# Nanobody variants against acylphosphatase

The target was acylphosphatase: MSDRIRAHVYVSGRVQGVYYRANTRDTARERDIDGWVRNLDDGRVEAVFEGPREAVESMVGWCHTGSPKARVESVDAAYDDPEGVDGFEIRR

The starting nanobody was: AVQLQASGGGFVQPGGSLRLSCAASGFTVSDATMNWFRQAPGKEREFVSEITRHLGSTYYADSVKGRFTISRDNSKNTVYLQMNSLRAEDTATYYCAKFDLGEGGYRTSLYWGQGTQVTVSS

Modelled complex:
């Protein structure tokens, strides 16, 4: 049994309007990570990643790069037990 | 103190090969997720490749899949990027980086060292 984990992530910087959410979704799906990503009204991006610990940790690290036009200032993560999200989607 | 020293860049003709090295000190490379990034003049920094801590799973940008291979040698505390079938668009400064997870849900970070220049031209 792999050690599954949930990361709840907030990304700050120039991260909206630069295809950050779409790149996050595509990358998460390629890595078989479940969860979601959305824009927040305060200009941040919020994401949840669920999956094997090392893959989730890798996905959090990827958030420092994001999309080609993004300029990431910070990535804050909290780790928790999985809630059983299936698939990866952009949310509102 | 954590230090990363990238080396092995140079001039190469299209279709050629180079191997970049990233010598690490201040930590054990197999305990960290390690990355290669690149940046060409006038462009944003671009993810190239990653090797995960412990298990060593690897990921690649689509633009380099099948041509580049990331690996590590724990006895030398070094990460490598083998670059084959090089193209003009691979011209860039290449950087290695270490991912820090942050403790207890705190700020995560990337630490990277100085880059090494790769130039692919005839």
């Amino acid at each position: 049994m792999s050690d599954r984990i949930r990361a709840h992530v907030y990304v700050s910087g120039r991260v909206q309007g630069v295809y950050y959410r779409a790149n996050t979704r595509d990358t998460a799906r390629e890595r078989d990570i479940d969860g979601w990503v959305r824009n927040l009204d305060d200009g941040r991006v919020e994401a949840v990643f669920e999956g094997p610990r090392e893959a989730v940790e890798s996905m959090v690290g990827w958030c420092h790069t994001g999309s080609p036009k993004a300029r990431v200032e910070s990535v804050d993560a909290a780790y928790d037990d999985p809630e059983g999200v299936d698939g990866f989607e952009i949310r509102r | 103190a954590v230090q990363l020293q990238a080396s092995g860049g140079g001039f190469v003709q299209p279709g050629g090969s180079l191997r970049l090295s990233c010598a690490a000190s201040g930590f054990t490379v197999s305990d960290a997720t390690m990355n290669w990034f690149r940046q060409a003049p006038g462009k944003e920094r671009e993810f190239v490749s990653e090797i995960t801590r412990h298990l060593g799973s690897t990921y690649y940008a689509d633009s380099v899949k099948g041509r580049f291979t990331i690996s590590r040698d724990n006895s030398k505390n070094t990460v490598y990027l083998q670059m084959n079938s090089l193209r003009a668009e691979d011209t860039a400064t290449y950087y290695c980086a270490k991912f820090d997870l942050g403790e207890g849900g705190y700020r995560t970070s990337l630490y990277w060292g100085q880059g090494t220049q790769v130039t692919v031209s005839s």

All structures and binding effects here were computed rather than measured, and may be mistaken.

## Arg53Asn and Thr108Trp

Swapping Arg53Asn and Thr108Trp into the starting template weakened predicted binding. In CDR2, binder Arg53 had formed a salt bridge with target Glu57, while Thr108 in CDR3 had hydrogen-bonded to target His64 and the Val75 backbone. The variant could not be placed reliably. Lost charge or crowding by tryptophan could have been responsible.

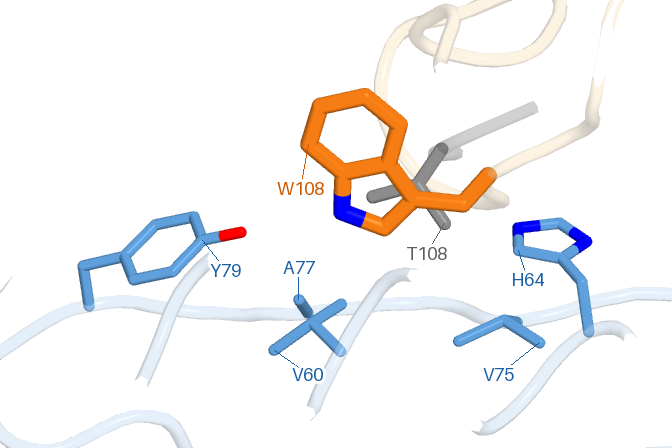
Thr108Trp overlaid on the template's pose, with the old side chain gray, the new one orange, and target residues including His64 and Val75 blue. Dashes in these pictures mark polar contacts in a single prediction; some don't hold up in repeat predictions, and the text doesn't count them.

## Arg53Lys and Phe99Met

The variant with Arg53Lys and Phe99Met ranked lower. Binder Phe99, in CDR3, had rested against Val60 and Gly61 on a target helix. Lysine kept the positive charge and methionine stayed hydrophobic, but no dependable pose emerged to show which change of shape mattered.

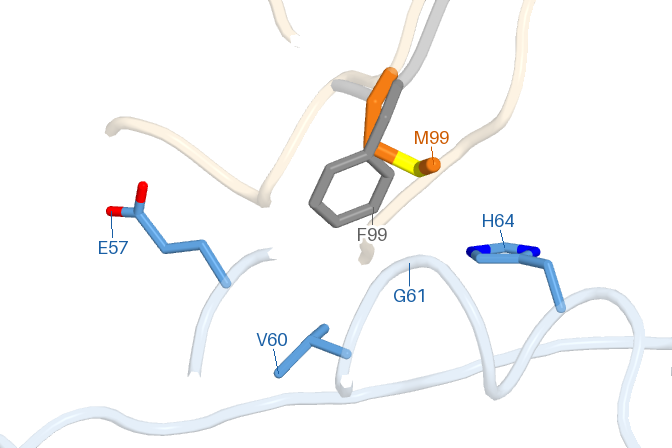
Phe99Met beside target Val60, Gly61 and His64.

## Tyr59His and Gly105Ile

Predicted affinity fell with Tyr59His and Gly105Ile. Binder Tyr59 in CDR2 had lain against target Arg31, and Gly105 in CDR3 had only grazed target Ala77 and Ala78. The new arrangement was uncertain. A smaller ring may have covered the arginine less well, or isoleucine may have restricted the loop.

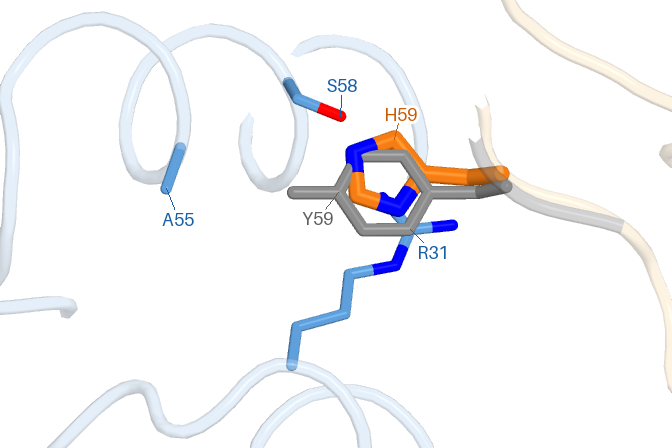
Tyr59His near target Arg31, Ala55 and Ser58.

## Glu50Ser and Phe99Met

Together, Glu50Ser and Phe99Met were predicted to impair binding. Binder Glu50 in CDR2 had made a salt bridge with target Arg31 and a hydrogen bond to target Ser58. Neutral serine could not keep that charge pairing, although the unresolved pose left its effect inseparable from methionine's.

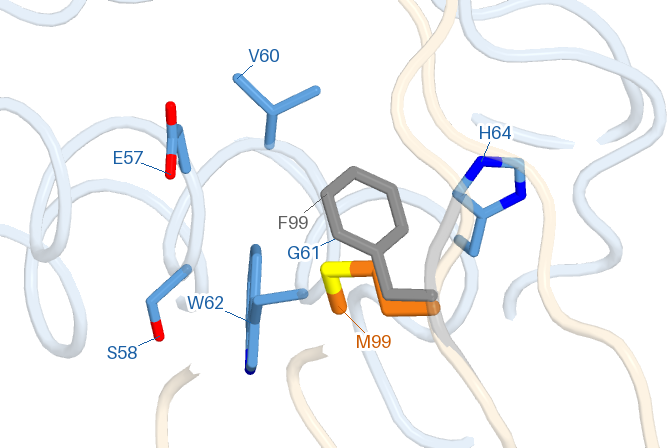
Phe99Met superimposed on the template's pose near target Val60 and Gly61.

## Glu50Thr and Phe99Tyr

With Glu50Thr and Phe99Tyr, the nanobody was less likely to bind, by the model. Threonine removed the charge facing target Arg31, and tyrosine added a hydroxyl to the ring that had met target Val60 and Gly61. Either could have hurt, but the new contacts were too uncertain to read.

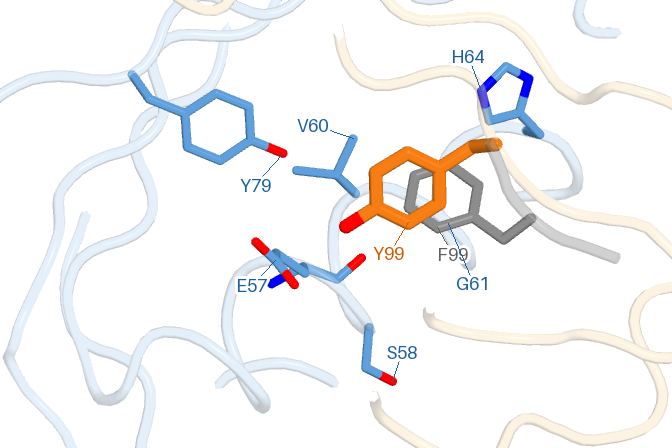
Phe99Tyr with target Glu57, Val60 and Gly61.

## Arg53Tyr and Ser109Lys

Arg53Tyr with Ser109Lys left predicted binding essentially unchanged, and the starting template stayed. Binder Tyr53 replaced the salt bridge with a hydrogen bond to target Glu57 and leaned on target Glu54, which also gained a hydrogen bond from binder Thr52. These contacts may have offset the lost charge. CDR3 position 109 only brushed target His64 with either side chain.

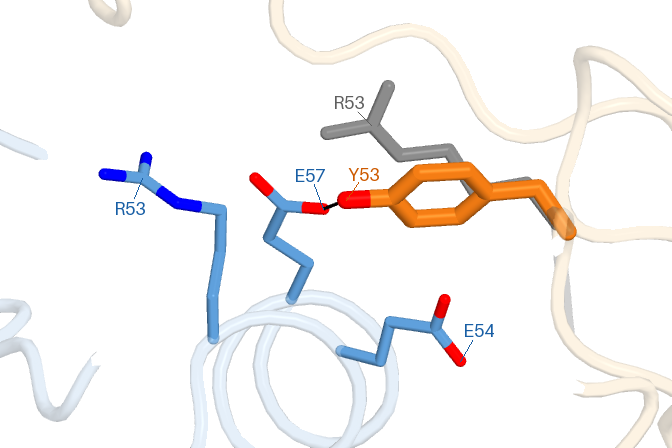
Arg53Tyr facing target Arg53, Glu54 and Glu57.

## Thr108Ser and Leu110Phe

The CDR3 swaps Thr108Ser and Leu110Phe were predicted to improve binding, and both entered the template. Serine preserved the hydrogen bonds to target His64 and Val75. Where leucine had met only target His64, phenylalanine also reached Gly61. Glycine leaves a helix surface open, which plausibly suited a flat ring.

In the binder framework, Asp62 no longer sat near the like-charged target Glu30, and Phe37 lost contact with target Thr65. Neither swap could be credited alone.

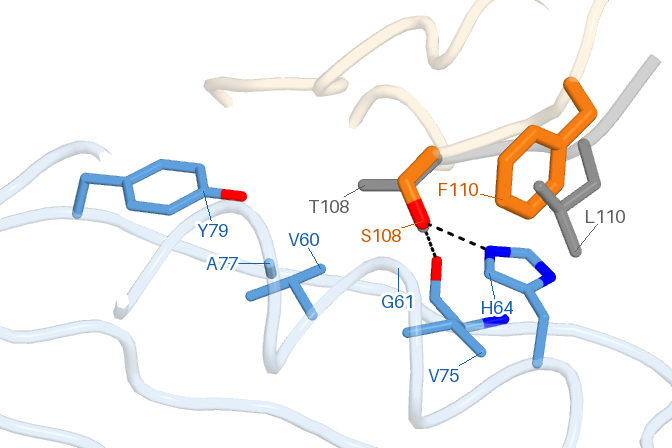
Thr108Ser and Leu110Phe around target Gly61, His64 and Val75.

## Leu55Thr

Predicted affinity rose with Leu55Thr, which was carried forward. This CDR2 position touched target Glu54 before and after, so the contacts did not explain the gain. A small polar side chain may have been a better neighbor for the carboxylate.

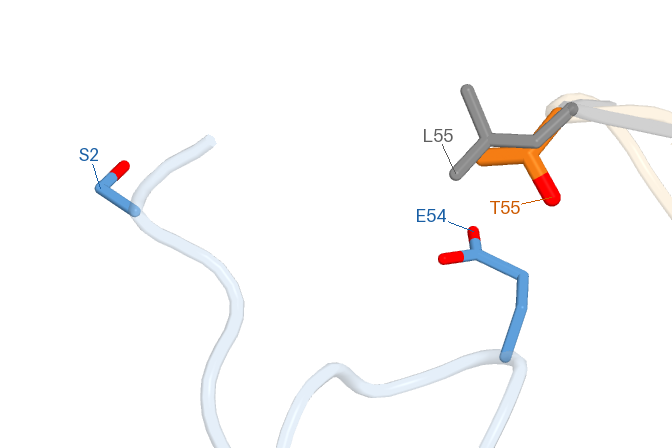
Leu55Thr near target Ser2 and Glu54.

## Phe99Val and Arg107Ser

Combining Phe99Val and Arg107Ser made predicted binding much weaker. Binder Arg107, in CDR3, had lain against Ser74 on a target strand and formed a salt bridge with target Asp76. No trustworthy pose remained. Serine removed that charge, while valine may have been too short to reach the target helix.

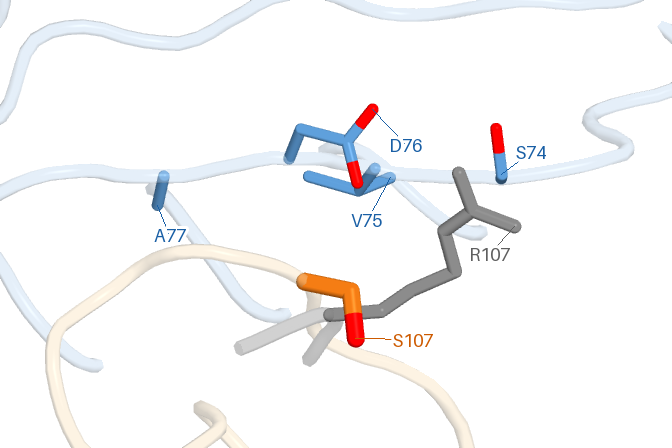
Arg107Ser alongside target Ser74 and Asp76.

## Tyr59Pro

On its own, Tyr59Pro ranked far lower than the template. It removed the binder ring that had covered target Arg31, and the complex became poorly defined. Proline also restricts the backbone and lacks an amide hydrogen, so it may have distorted CDR2.

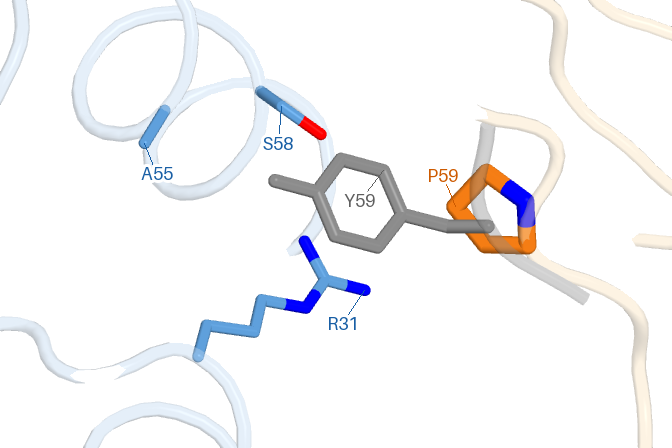
Tyr59Pro opposite target Arg31 and Ser58.

## Phe99Leu and Glu103Ser

Predicted binding was stronger with Phe99Leu and Glu103Ser, and this variant became the template. Binder Leu99 kept the contact with target Gly61 but gave up Val60. CDR3 position 103 had no consistent partner before or after, while framework Glu44 gained contact with target Arg71. Leucine's fit or the removal of a negative charge may have helped, but the contacts did not settle it.

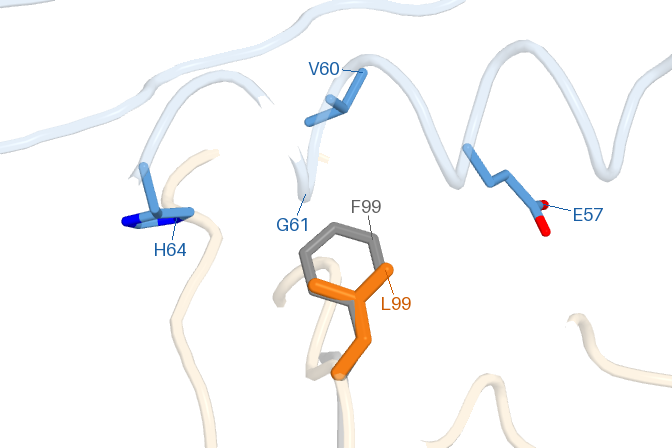
Phe99Leu beside target Val60 and Gly61.

## Leu99Tyr and Tyr106Asn

Leu99Tyr and Tyr106Asn were predicted to impair binding severely. Binder Tyr99 met target Glu57 and Gly61 and hydrogen-bonded to their backbone. In CDR3, however, Asn106 only skimmed target Ala77, where Tyr106 had made a main-chain hydrogen bond. Loosening that pairing with the strand may have outweighed the new contacts, or tyrosine may have fitted poorly at 99.

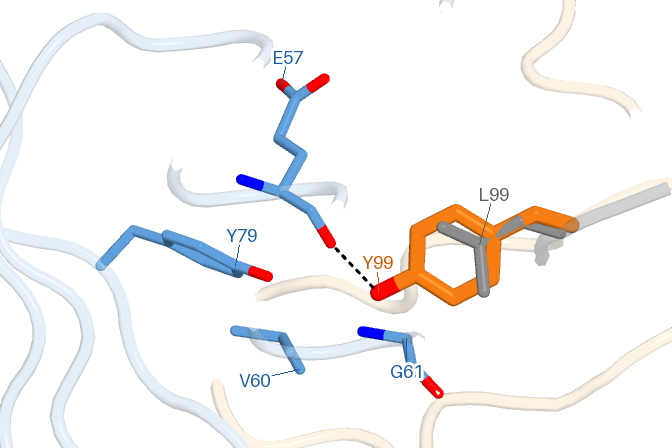
Leu99Tyr among target Glu57, Val60 and Gly61.

## Glu50Ser

Alone, Glu50Ser made the nanobody less likely to bind, by the model. In this template, binder Glu50 had both packed against and hydrogen-bonded to target Ser58, and serine kept only the hydrogen bond. Binder Ser108 also lost its backbone hydrogen bond to target His64. New contacts, including framework Phe47 against target Trp62 and Thr65, apparently did not make up for glutamate's reach.

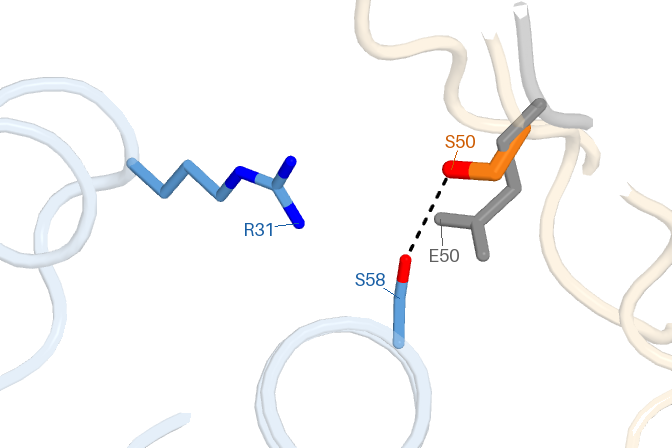
Glu50Ser with target Arg31 and Ser58.

## Glu50Ala and Gly105Tyr

Predicted affinity fell when Glu50Ala was paired with Gly105Tyr. Binder Ala50 lost hold of target Ser58, and binder Glu44 no longer packed against target Arg71. Tyr105 reached new target surface, hydrogen-bonding to His8 and resting on Tyr10 and Ala78. Given the Glu50Ser result, losing glutamate was a likely cause, though tyrosine's own effect remained unknown.

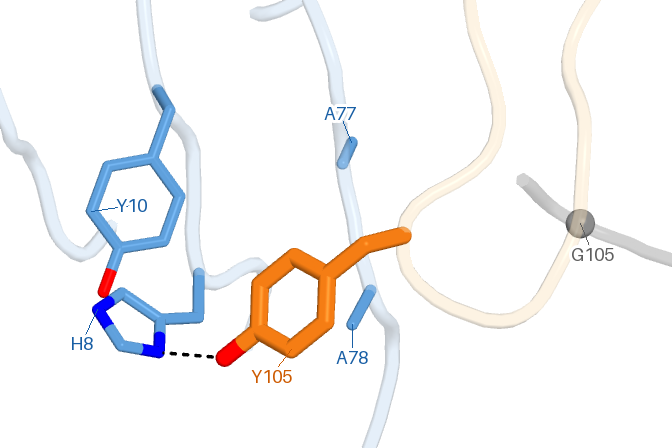
Gly105Tyr near target His8, Tyr10 and Ala78, with the old binder overlaid on the new pose.

## Thr55Tyr

The Thr55Tyr variant ranked lower. Binder Thr55 had touched target Glu54, whereas tyrosine found no lasting contact. Together with the leucine comparison, this suggested that the position preferred a compact side chain.

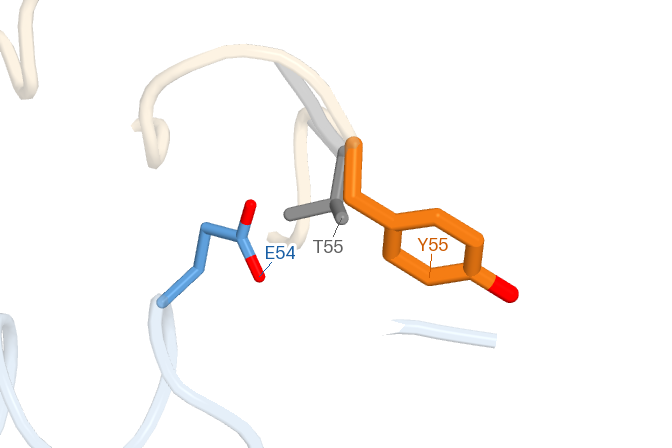
Thr55Tyr near target Glu54.

## Arg53Asn and Ser108Asn

With Arg53Asn and Ser108Asn, predicted affinity fell sharply, and neither was kept. Binder Arg53 had paired with target Glu57 despite lying near the target's own Arg53, and binder Ser108 had hydrogen-bonded to target His64 and Val75. The variant had no reliable placement. Asparagine may have been too short at 53, too bulky at 108, or both.

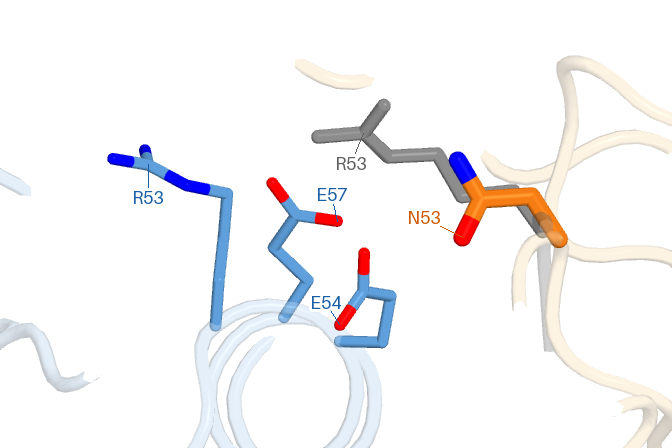
Arg53Asn laid over the template's pose beside target Arg53, Glu54 and Glu57.

## The design with Leu55Thr, Phe99Leu, Glu103Ser, Thr108Ser and Leu110Phe

The best design ranked far higher than the start and had a confidently predicted interface. Its sequence was: AVQLQASGGGFVQPGGSLRLSCAASGFTVSDATMNWFRQAPGKEREFVSEITRHTGSTYYADSVKGRFTISRDNSKNTVYLQMNSLRAEDTATYYCAKLDLGSGGYRSSFYWGQGTQVTVSS

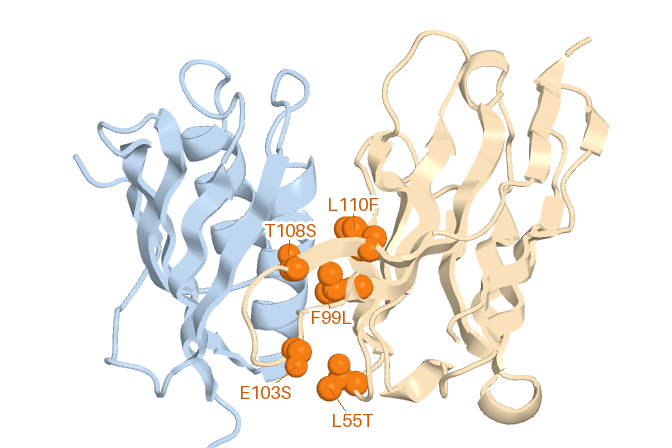
The final complex, with the target pale blue, the binder pale orange and the changed side chains as orange spheres.

The predictions favored a binder that held both a strand and a helix of acylphosphatase. Along the strand, binder Tyr106 and Ser108 paired their backbones with target Ala77 and Val75, and positively charged Arg107 met target Asp76. A small hydroxyl side chain at 108 also engaged target His64. Over the helix, the favored binder residues were hydrophobic: Leu99, Leu101 and Phe110 covered target Glu57, Val60, Gly61 and His64.

In CDR2, the predictions favored glutamate at 50 for target Ser58, compact threonine at 55 for target Glu54, and tyrosine at 59 for target Arg31. Position 53 appeared to need a long hydrogen-bond donor, arginine or perhaps tyrosine, to reach target Glu57. Framework Glu44 and Lys65 added salt bridges to target Arg71 and Glu30.

The clearest changes to avoid were shortening binder Glu50, adding bulk at 55 and placing proline at 59. Paired swaps also argued, less directly, against enlarging 108, placing tyrosine at 99 or disturbing 106 and 107. Added contacts did not reliably strengthen predicted binding when existing ones were lost.